The target is the quinol monooxygenase YgiN from Stackebrandtia.

Target sequence: MIIVHAEVRLLPEHRDAGLRLLRELAERTRSGDRGCLEYRYHVDVDDPLRLVCVEVWTDEAALREHLAAPHMNDPRSRFSEYTDGSEQVRVYRAEPVRPEAITG

Starting nanobody, numbered sequentially along the chain: QVQLQESGGGLVEAGGSLRLSCLGSGLISSIFLYGWFRQAPGKEREFVASILSNEDSTNYADSVKGRFTISRDNAKNTVYLQMSSLKPEDTAVYYCAGYRPFAPMVWGQGTQVTVSS

Folding the sequences together gives this model.
């Protein structure tokens, strides 16, 4: 499986508009994108403008299909106007493990 | 702005080898995943290979596994596709793509690869 942490920081004057767009994107992704196991935005407790989307995908092909989808590639999107430009993405190839297999 | 430019395409005999290059310019630090795609006449564009921008994590389409190798040179801002054991079925326009956070994918112009029998 693939885990993604997608980080973004909204501008204060655009926080409500940015959150609305991120919520709509997450709903569209969870309802329609093949192989989406989790897709949820979290707000940083120390910075209410900073968010991370925690994503879980069945495989890299599912992630690639998502990233190529029309809703991720809308040329009319104003989302970049709502952020401070510090966006970053981290991608991990991962498999679940039992907690007792780590302790020892 | 981010731009990608492919090079290295050409005519090659079956069984031969060719190396494609994808040179990035502009704000390429925003790209977290690079991909190679290809499109043969009358067919849809298909995935060939991908590489994470910061790690040696690669993936390949089944049709090219063991024959093609994707690699990256950070110092030259270039992604490569080394193609070996080429077949006529590999004939296509090859495209480099970059995936960016919260922004549309970036595509190169494409480079033609023709494999003769």
């Amino acid at each position: 499986m693939i885990i993604v942490h997608a980080e973004v920081r909204l501008l204060p004057e655009h926080r409500d508009a940015g959150l609305r767009l991120l919520r709509e994107l997450a709903e569209r992704t969870r309802s329609g994108d093949r192989g989406c196991l989790e897709y949820r935005y979290h707000v940083d407790v120390d910075d209410p403008l900073r968010l991370v989307c925690v994503e879980v995908w069945t495989d890299e092909a599912a992630l690639r299909e998502h990233l190529a989808a029309p809703h991720m590639n809308d040329p009319r999107s104003r989302f970049s106007e709502y952020t401070d430009g510090s966006e970053q993405v981290r991608v991990y190839r991962a498999e679940p493990v039992r907690p007792e297999a780590i302790t020892g | 702005q981010v731009q990608l430019q492919e090079s290295g395409g050409g005519l090659v005999e079956a069984g031969g080898s060719l190396r494609l290059s994808c040179l990035g310019s502009g704000l390429i630090s925003s790209i977290f995943l690079y991909g190679w795609f290809r499109q043969a006449p009358g067919k849809e564009r298909e995935f060939v290979a991908s590489i994470l921008s910061n790690e040696d994590s690669t993936n390949y389409a089944d049709s090219v596994k063991g024959r093609f190798t994707i690699s990256r040179d950070n110092a030259k801002n270039t992604v490569y596709l080394q193609m070996s054991s080429l077949k006529p079925e590999d004939t296509a326009v090859y495209y480099c793509a970059g995936y960016r956070p919260f922004a549309p994918m970036v595509w190169g112009q494409g480079t033609q690869v023709t494999v003769s029998s």

Every structure and binding outcome described here was computed, and none was measured.

The first mutant was L52Y+Y99F. The nanobody's L52, in CDR2, grazed target V91, while Y99, in CDR3, rested on target L67. Predicted affinity rose, and this became the incumbent. Y52 hydrogen-bonded to target E60 and packed against V91, F99 kept the L67 contact, and the backbone of nanobody T58 gained a hydrogen bond to target R93. Tyrosine's ring and hydroxyl plausibly suit that mixed surface, though neither mutation was tested alone.

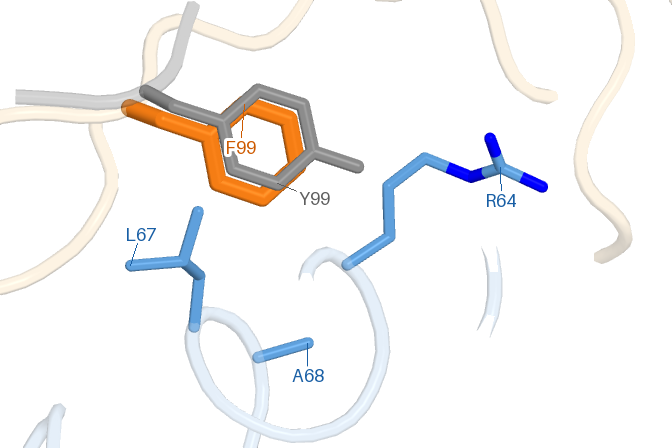
Y99F beside target R64, L67 and A68, with the old side chain gray, the new one orange and target residues blue. Only one of the repeated predictions is pictured each time, with dashes for its possible hydrogen bonds; the text counts only contacts that most of the models share.

Y52G removed the side chain that bridged target E60 and V91. Predicted affinity fell sharply, and the model could not place the nanobody reliably. Glycine offers neither ring nor hydroxyl, and may also have loosened the loop.

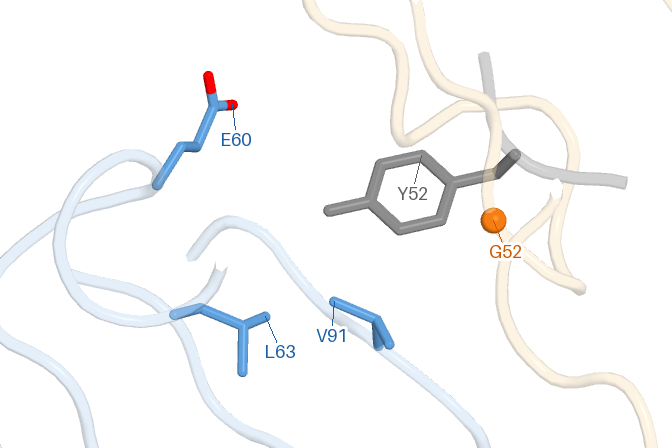
Y52G with target E60, L63 and V91.

F102S+A103F changed two CDR3 neighbors. F102 nestled among target A6, E7, V8, L22, Y41, F79 and E87, whereas A103 only brushed target M72. A large fall in predicted affinity followed, with no dependable binding mode. A ring one position along apparently could not replace the original.

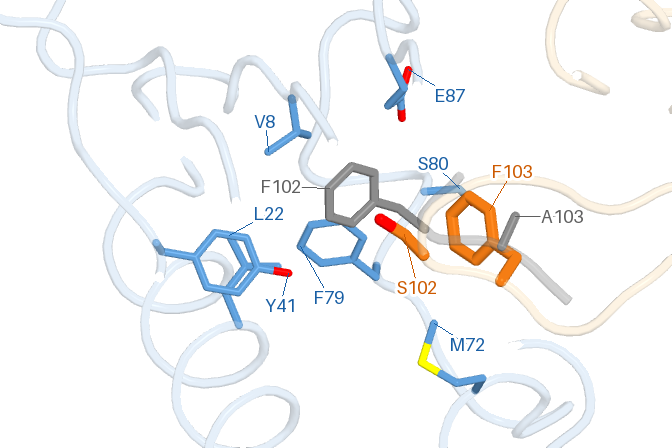
F102S+A103F overlaid on the incumbent's pose, near target V8, Y41, M72 and F79.

S57T added a methyl group to a CDR2 serine that hydrogen-bonded to target R93. Predicted affinity held about level, and the incumbent stayed. T57 only skimmed target E60 and R93, and the bond from nanobody T58 to R93 disappeared, suggesting that these hydrogen bonds contributed little.

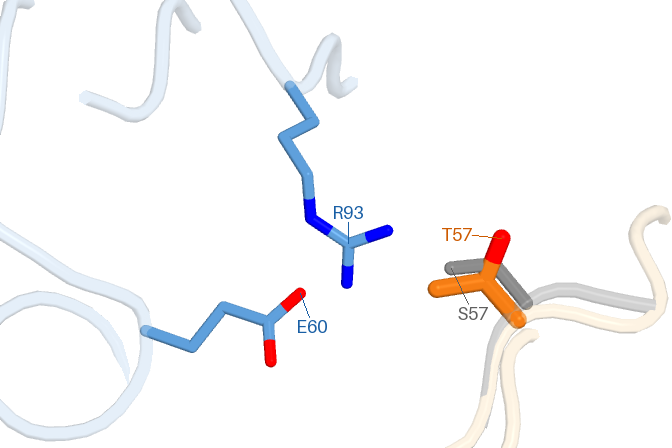
S57T with target E60 and R93.

P104L replaced the CDR3 proline lying against target N73. Predicted affinity dropped steeply, and no convincing complex emerged. Proline restricts the backbone, so it may have held the loop in shape for nearby F102.

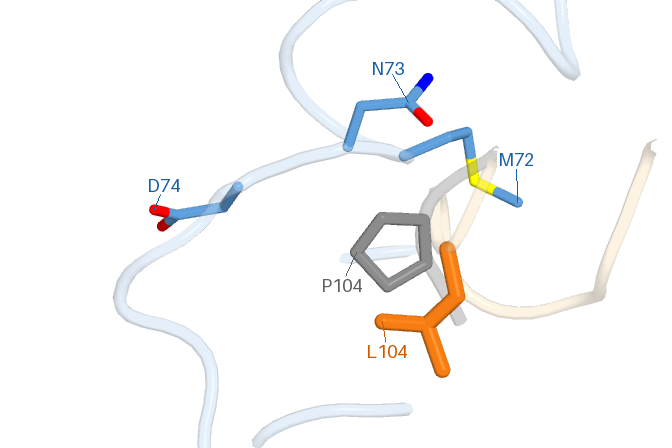
P104L overlaid on the incumbent's pose, near target M72, N73 and D74.

In CDR1, F32I+L33A shrank both F32, which lay on target L67 and V89, and L33, which had no consistent contact. The result was a heavy fall in predicted affinity and an uncertain placement. Isoleucine may have covered the hydrophobic patch poorly, or L33 may have supported the loop.

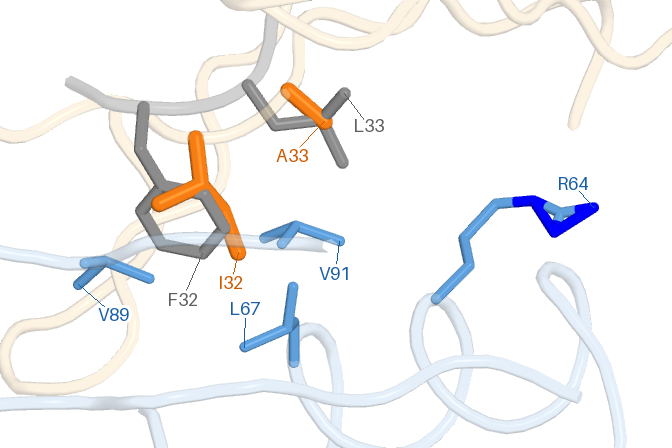
F32I+L33A with target R64, L67, V89 and V91.

Y52R+N59A altered two CDR2 residues that met target E60, Y52 through a hydrogen bond and N59 through packing. Predicted affinity fell a long way, leaving no trustworthy pose. Arginine could in principle pair with glutamate, but any such attraction seemingly failed to offset losing the ring and the asparagine.

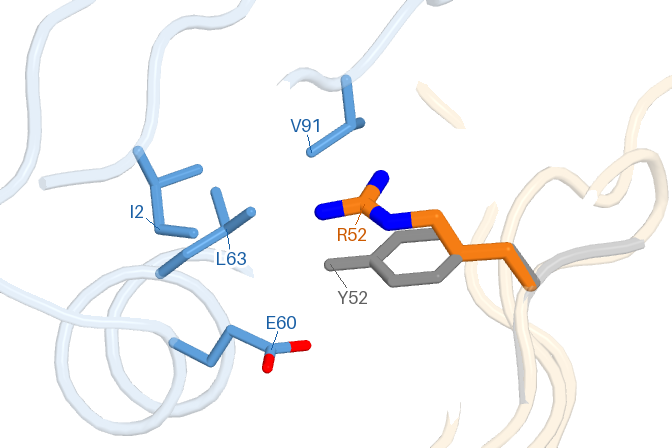
Y52R overlaid on the incumbent's pose, near target I2, E60, L63 and V91.

D56G stripped the side chain from a CDR2 aspartate that made no lasting contact with the target. Predicted affinity rose, making this the new incumbent. G56 made no lasting contact either, so contacts do not explain the gain. Glycine may have eased a turn, or shedding a negative charge may have helped near an acidic target.

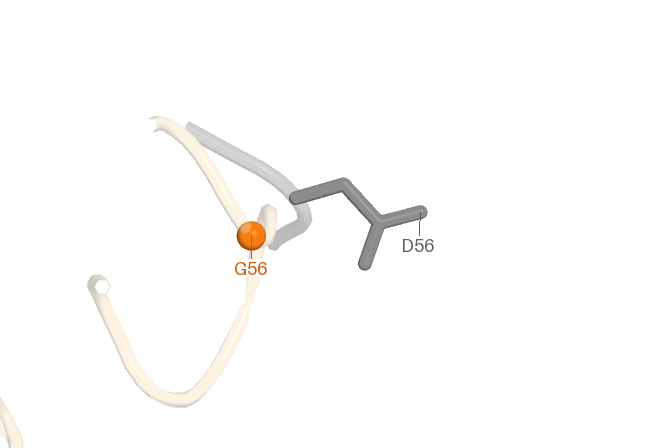
D56G, with no target residue close enough to be drawn.

F102D put a carboxylate in place of the ring enclosed by target V8, L22, Y41, F79 and their neighbors. Down went predicted affinity, by a wide margin, and the pose was unresolved. Burying a charge in a largely nonpolar pocket is costly, and target E7 and E87 may have added repulsion.

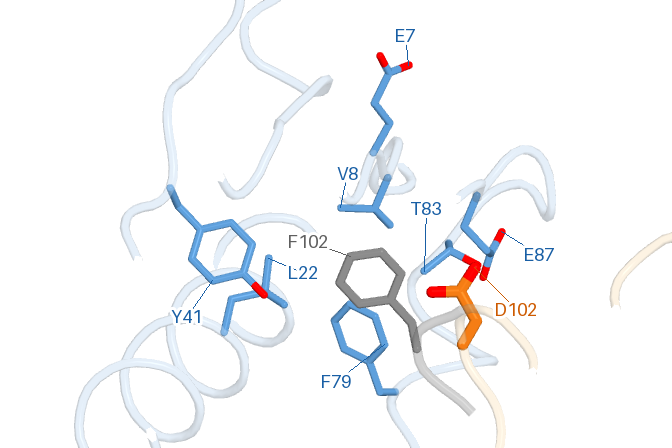
F102D overlaid on the incumbent's pose, near target V8, Y41, F79 and E87.

F32Y+F102E changed the ring on target L67, V89 and V91 along with the ring in the pocket. Predicted affinity fell severely, without a credible complex. Glutamate probably shared aspartate's problem, which left the tyrosine's effect unclear.

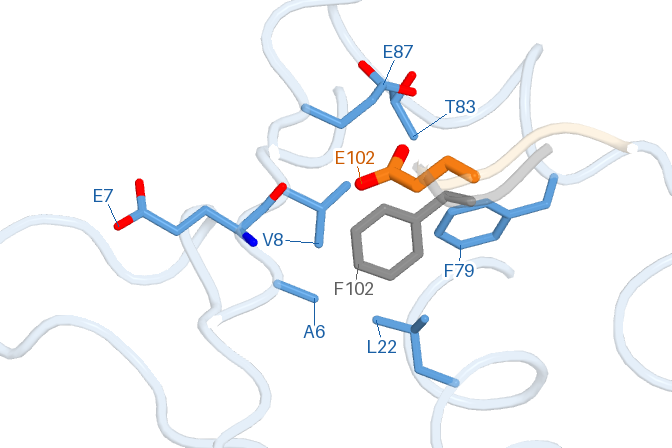
F102E overlaid on the incumbent's pose, near target E7, V8, F79 and E87.

F32L+P104T paired a change at the target's L67, V89 and V91 patch with one beside its N73. The fall in predicted affinity was large, although a pose survived. L32 kept those contacts and added target L63, T104 still met N73, and nanobody F99 reached target R64. However, P101 left target E87 and Q88, and F102 left target L22. CDR3 may have shifted, with either mutation a possible cause.

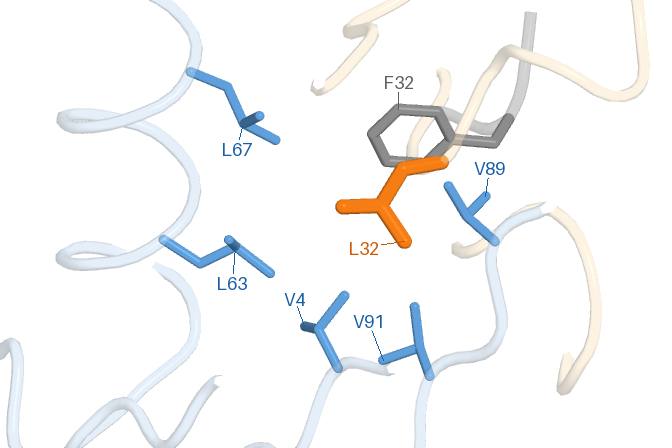
F32L with target L63, L67, V89 and V91.

F32Y+L33I added a hydroxyl to the ring on that same patch and reshaped L33, which just reached target L67. Predicted affinity sank substantially. Y32 retained the patch, I33 packed on target V91, and nanobody N54 hydrogen-bonded to that valine's backbone. Meanwhile S57, P101 and F102 lost their respective contacts with target R93, Q88 and E7. A hydroxyl may sit poorly on so greasy a surface, though the isoleucine could also have been responsible.

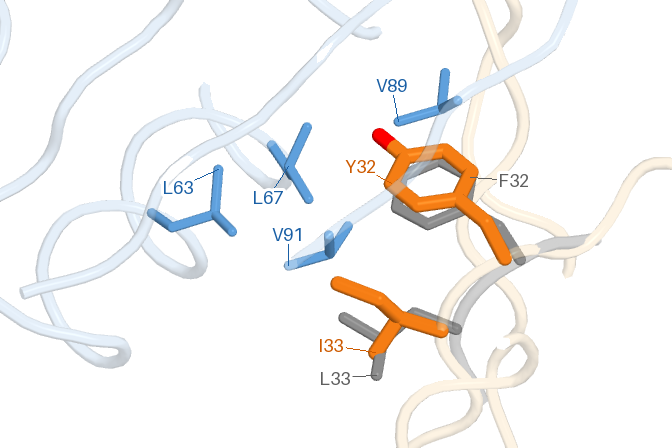
F32Y+L33I with target L63, L67, V89 and V91.

F99L+P104T changed the CDR3 residues resting on target L67 and N73. This brought a steep fall in predicted affinity, and the docking became unreliable. Losing proline again coincided with a drop, but leucine may also have been a poor substitute for a flat ring.

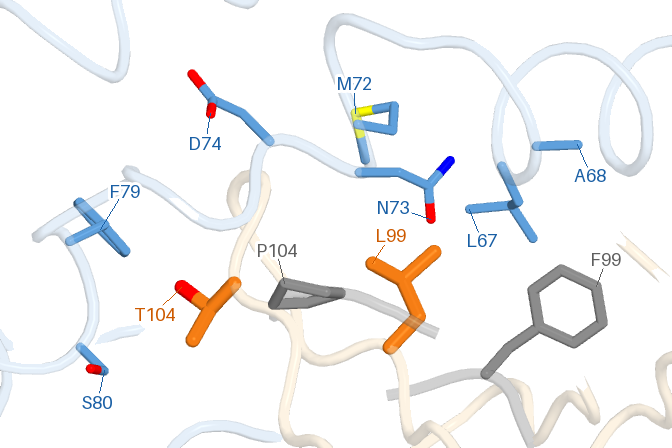
F99L+P104T with target L67, A68, M72 and N73.

F102A cut the ring between the target's strands and its helical F79 down to a methyl group. Predicted affinity plunged, and no clear pose remained. Since alanine adds no charge, an empty pocket seems enough to explain the loss, and every replacement tried here was smaller than phenylalanine.

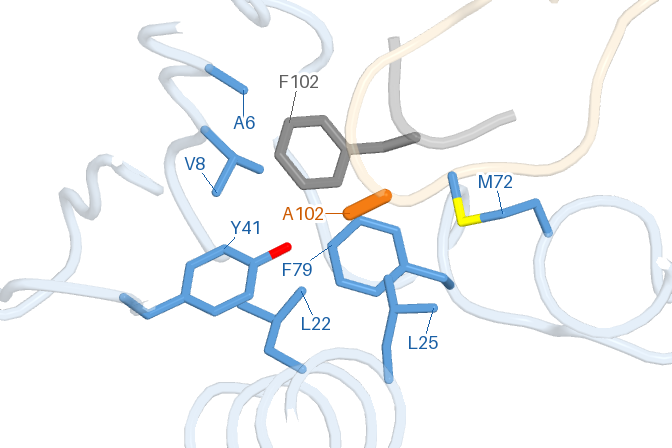
F102A with target A6, V8, L22, Y41 and F79.

Y52W+P104E enlarged the ring on target V91 and swapped the proline at target N73 for an acid. Predicted affinity ended far lower, with the placement in doubt. Tryptophan may have been too bulky, while glutamate would free the backbone and bring a charge near target D74.

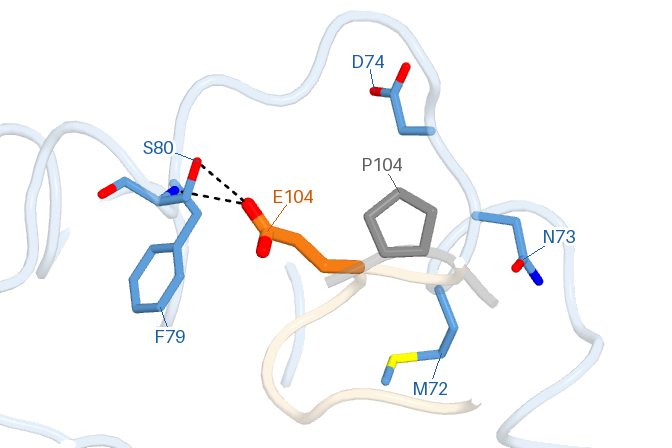
P104E overlaid or modelled beside target M72, N73, D74 and F79.

P101A+M105V trimmed two CDR3 residues. P101 lay against target E87, Q88 and V89, while M105 packed on target A68 and N73 and hydrogen-bonded to N73 through its backbone. Predicted affinity rose strongly, and the mutant took over as incumbent. A101 only lightly touched target A6, L67, M72 and V89, and V105 kept the A68 contact and the backbone bond. Elsewhere, nanobody L33 settled on target E60 and R64, Y52 regained its hydrogen bond to E60, and F102 lost target L22. The smaller residues may have let the whole nanobody seat better, though their separate contributions are unknown.

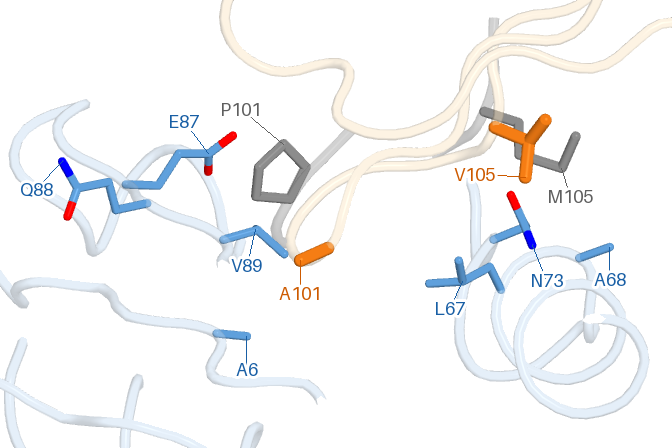
P101A+M105V with target L67, A68, N73, E87 and V89.

L33E+V105P changed the leucine on target E60 and R64 and the valine that met target A68 and N73. Predicted affinity fell drastically, and no stable placement was found. Glutamate could have been repelled by E60, and proline lacks the backbone NH that may have bonded to N73.

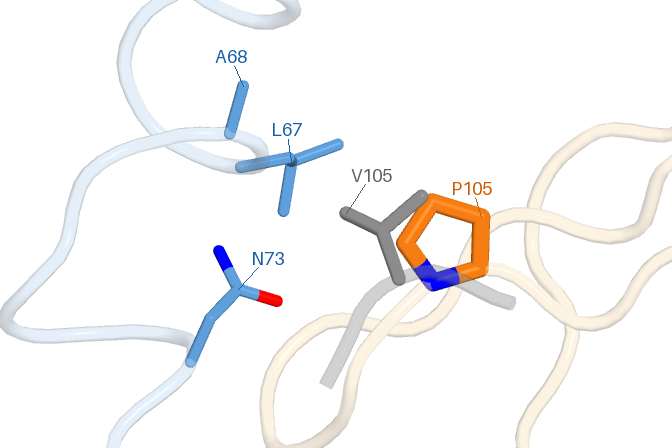
V105P with target L67, A68 and N73.

The best design carried L52Y, D56G, Y99F, P101A and M105V. Its predicted affinity was far above the starting nanobody's, and its interface was modelled with confidence.

Final sequence: QVQLQESGGGLVEAGGSLRLSCLGSGLISSIFLYGWFRQAPGKEREFVASIYSNEGSTNYADSVKGRFTISRDNAKNTVYLQMSSLKPEDTAVYYCAGFRAFAPVVWGQGTQVTVSS

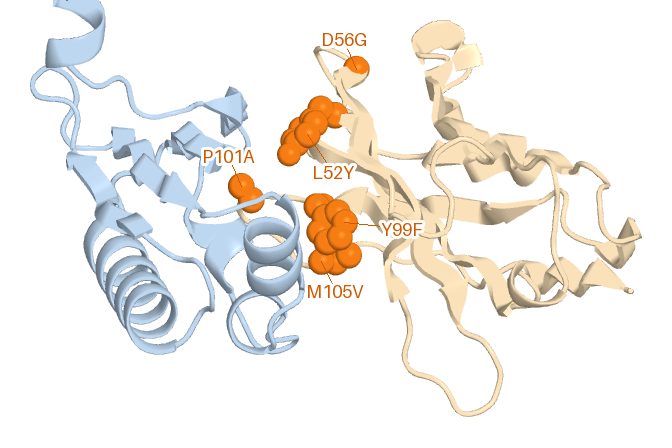
The final complex, with the target pale blue, the nanobody pale orange and side chains that differ from the start as orange spheres.

For this target, the predictions favor a nanobody with phenylalanine at 102 to fill the pocket around target V8, Y41 and F79, proline at 104 against target N73, and tyrosine at 52 spanning target E60 and V91. Single mutations support all three. With evidence only from paired mutations, they also favor phenylalanines at 32 and 99 around target L67, leucine at 33, and compact residues at 101 and 105, with the backbone bond to N73 preserved. Glycine is preferred to aspartate at 56. In the model, nanobody S50 and N59 add hydrogen bonds to target E60, and framework F47 rests on target R64. The changes to avoid are small or acidic residues at 102, glycine at 52 and replacing the proline at 104, and probably also an acid at 33 or proline at 105.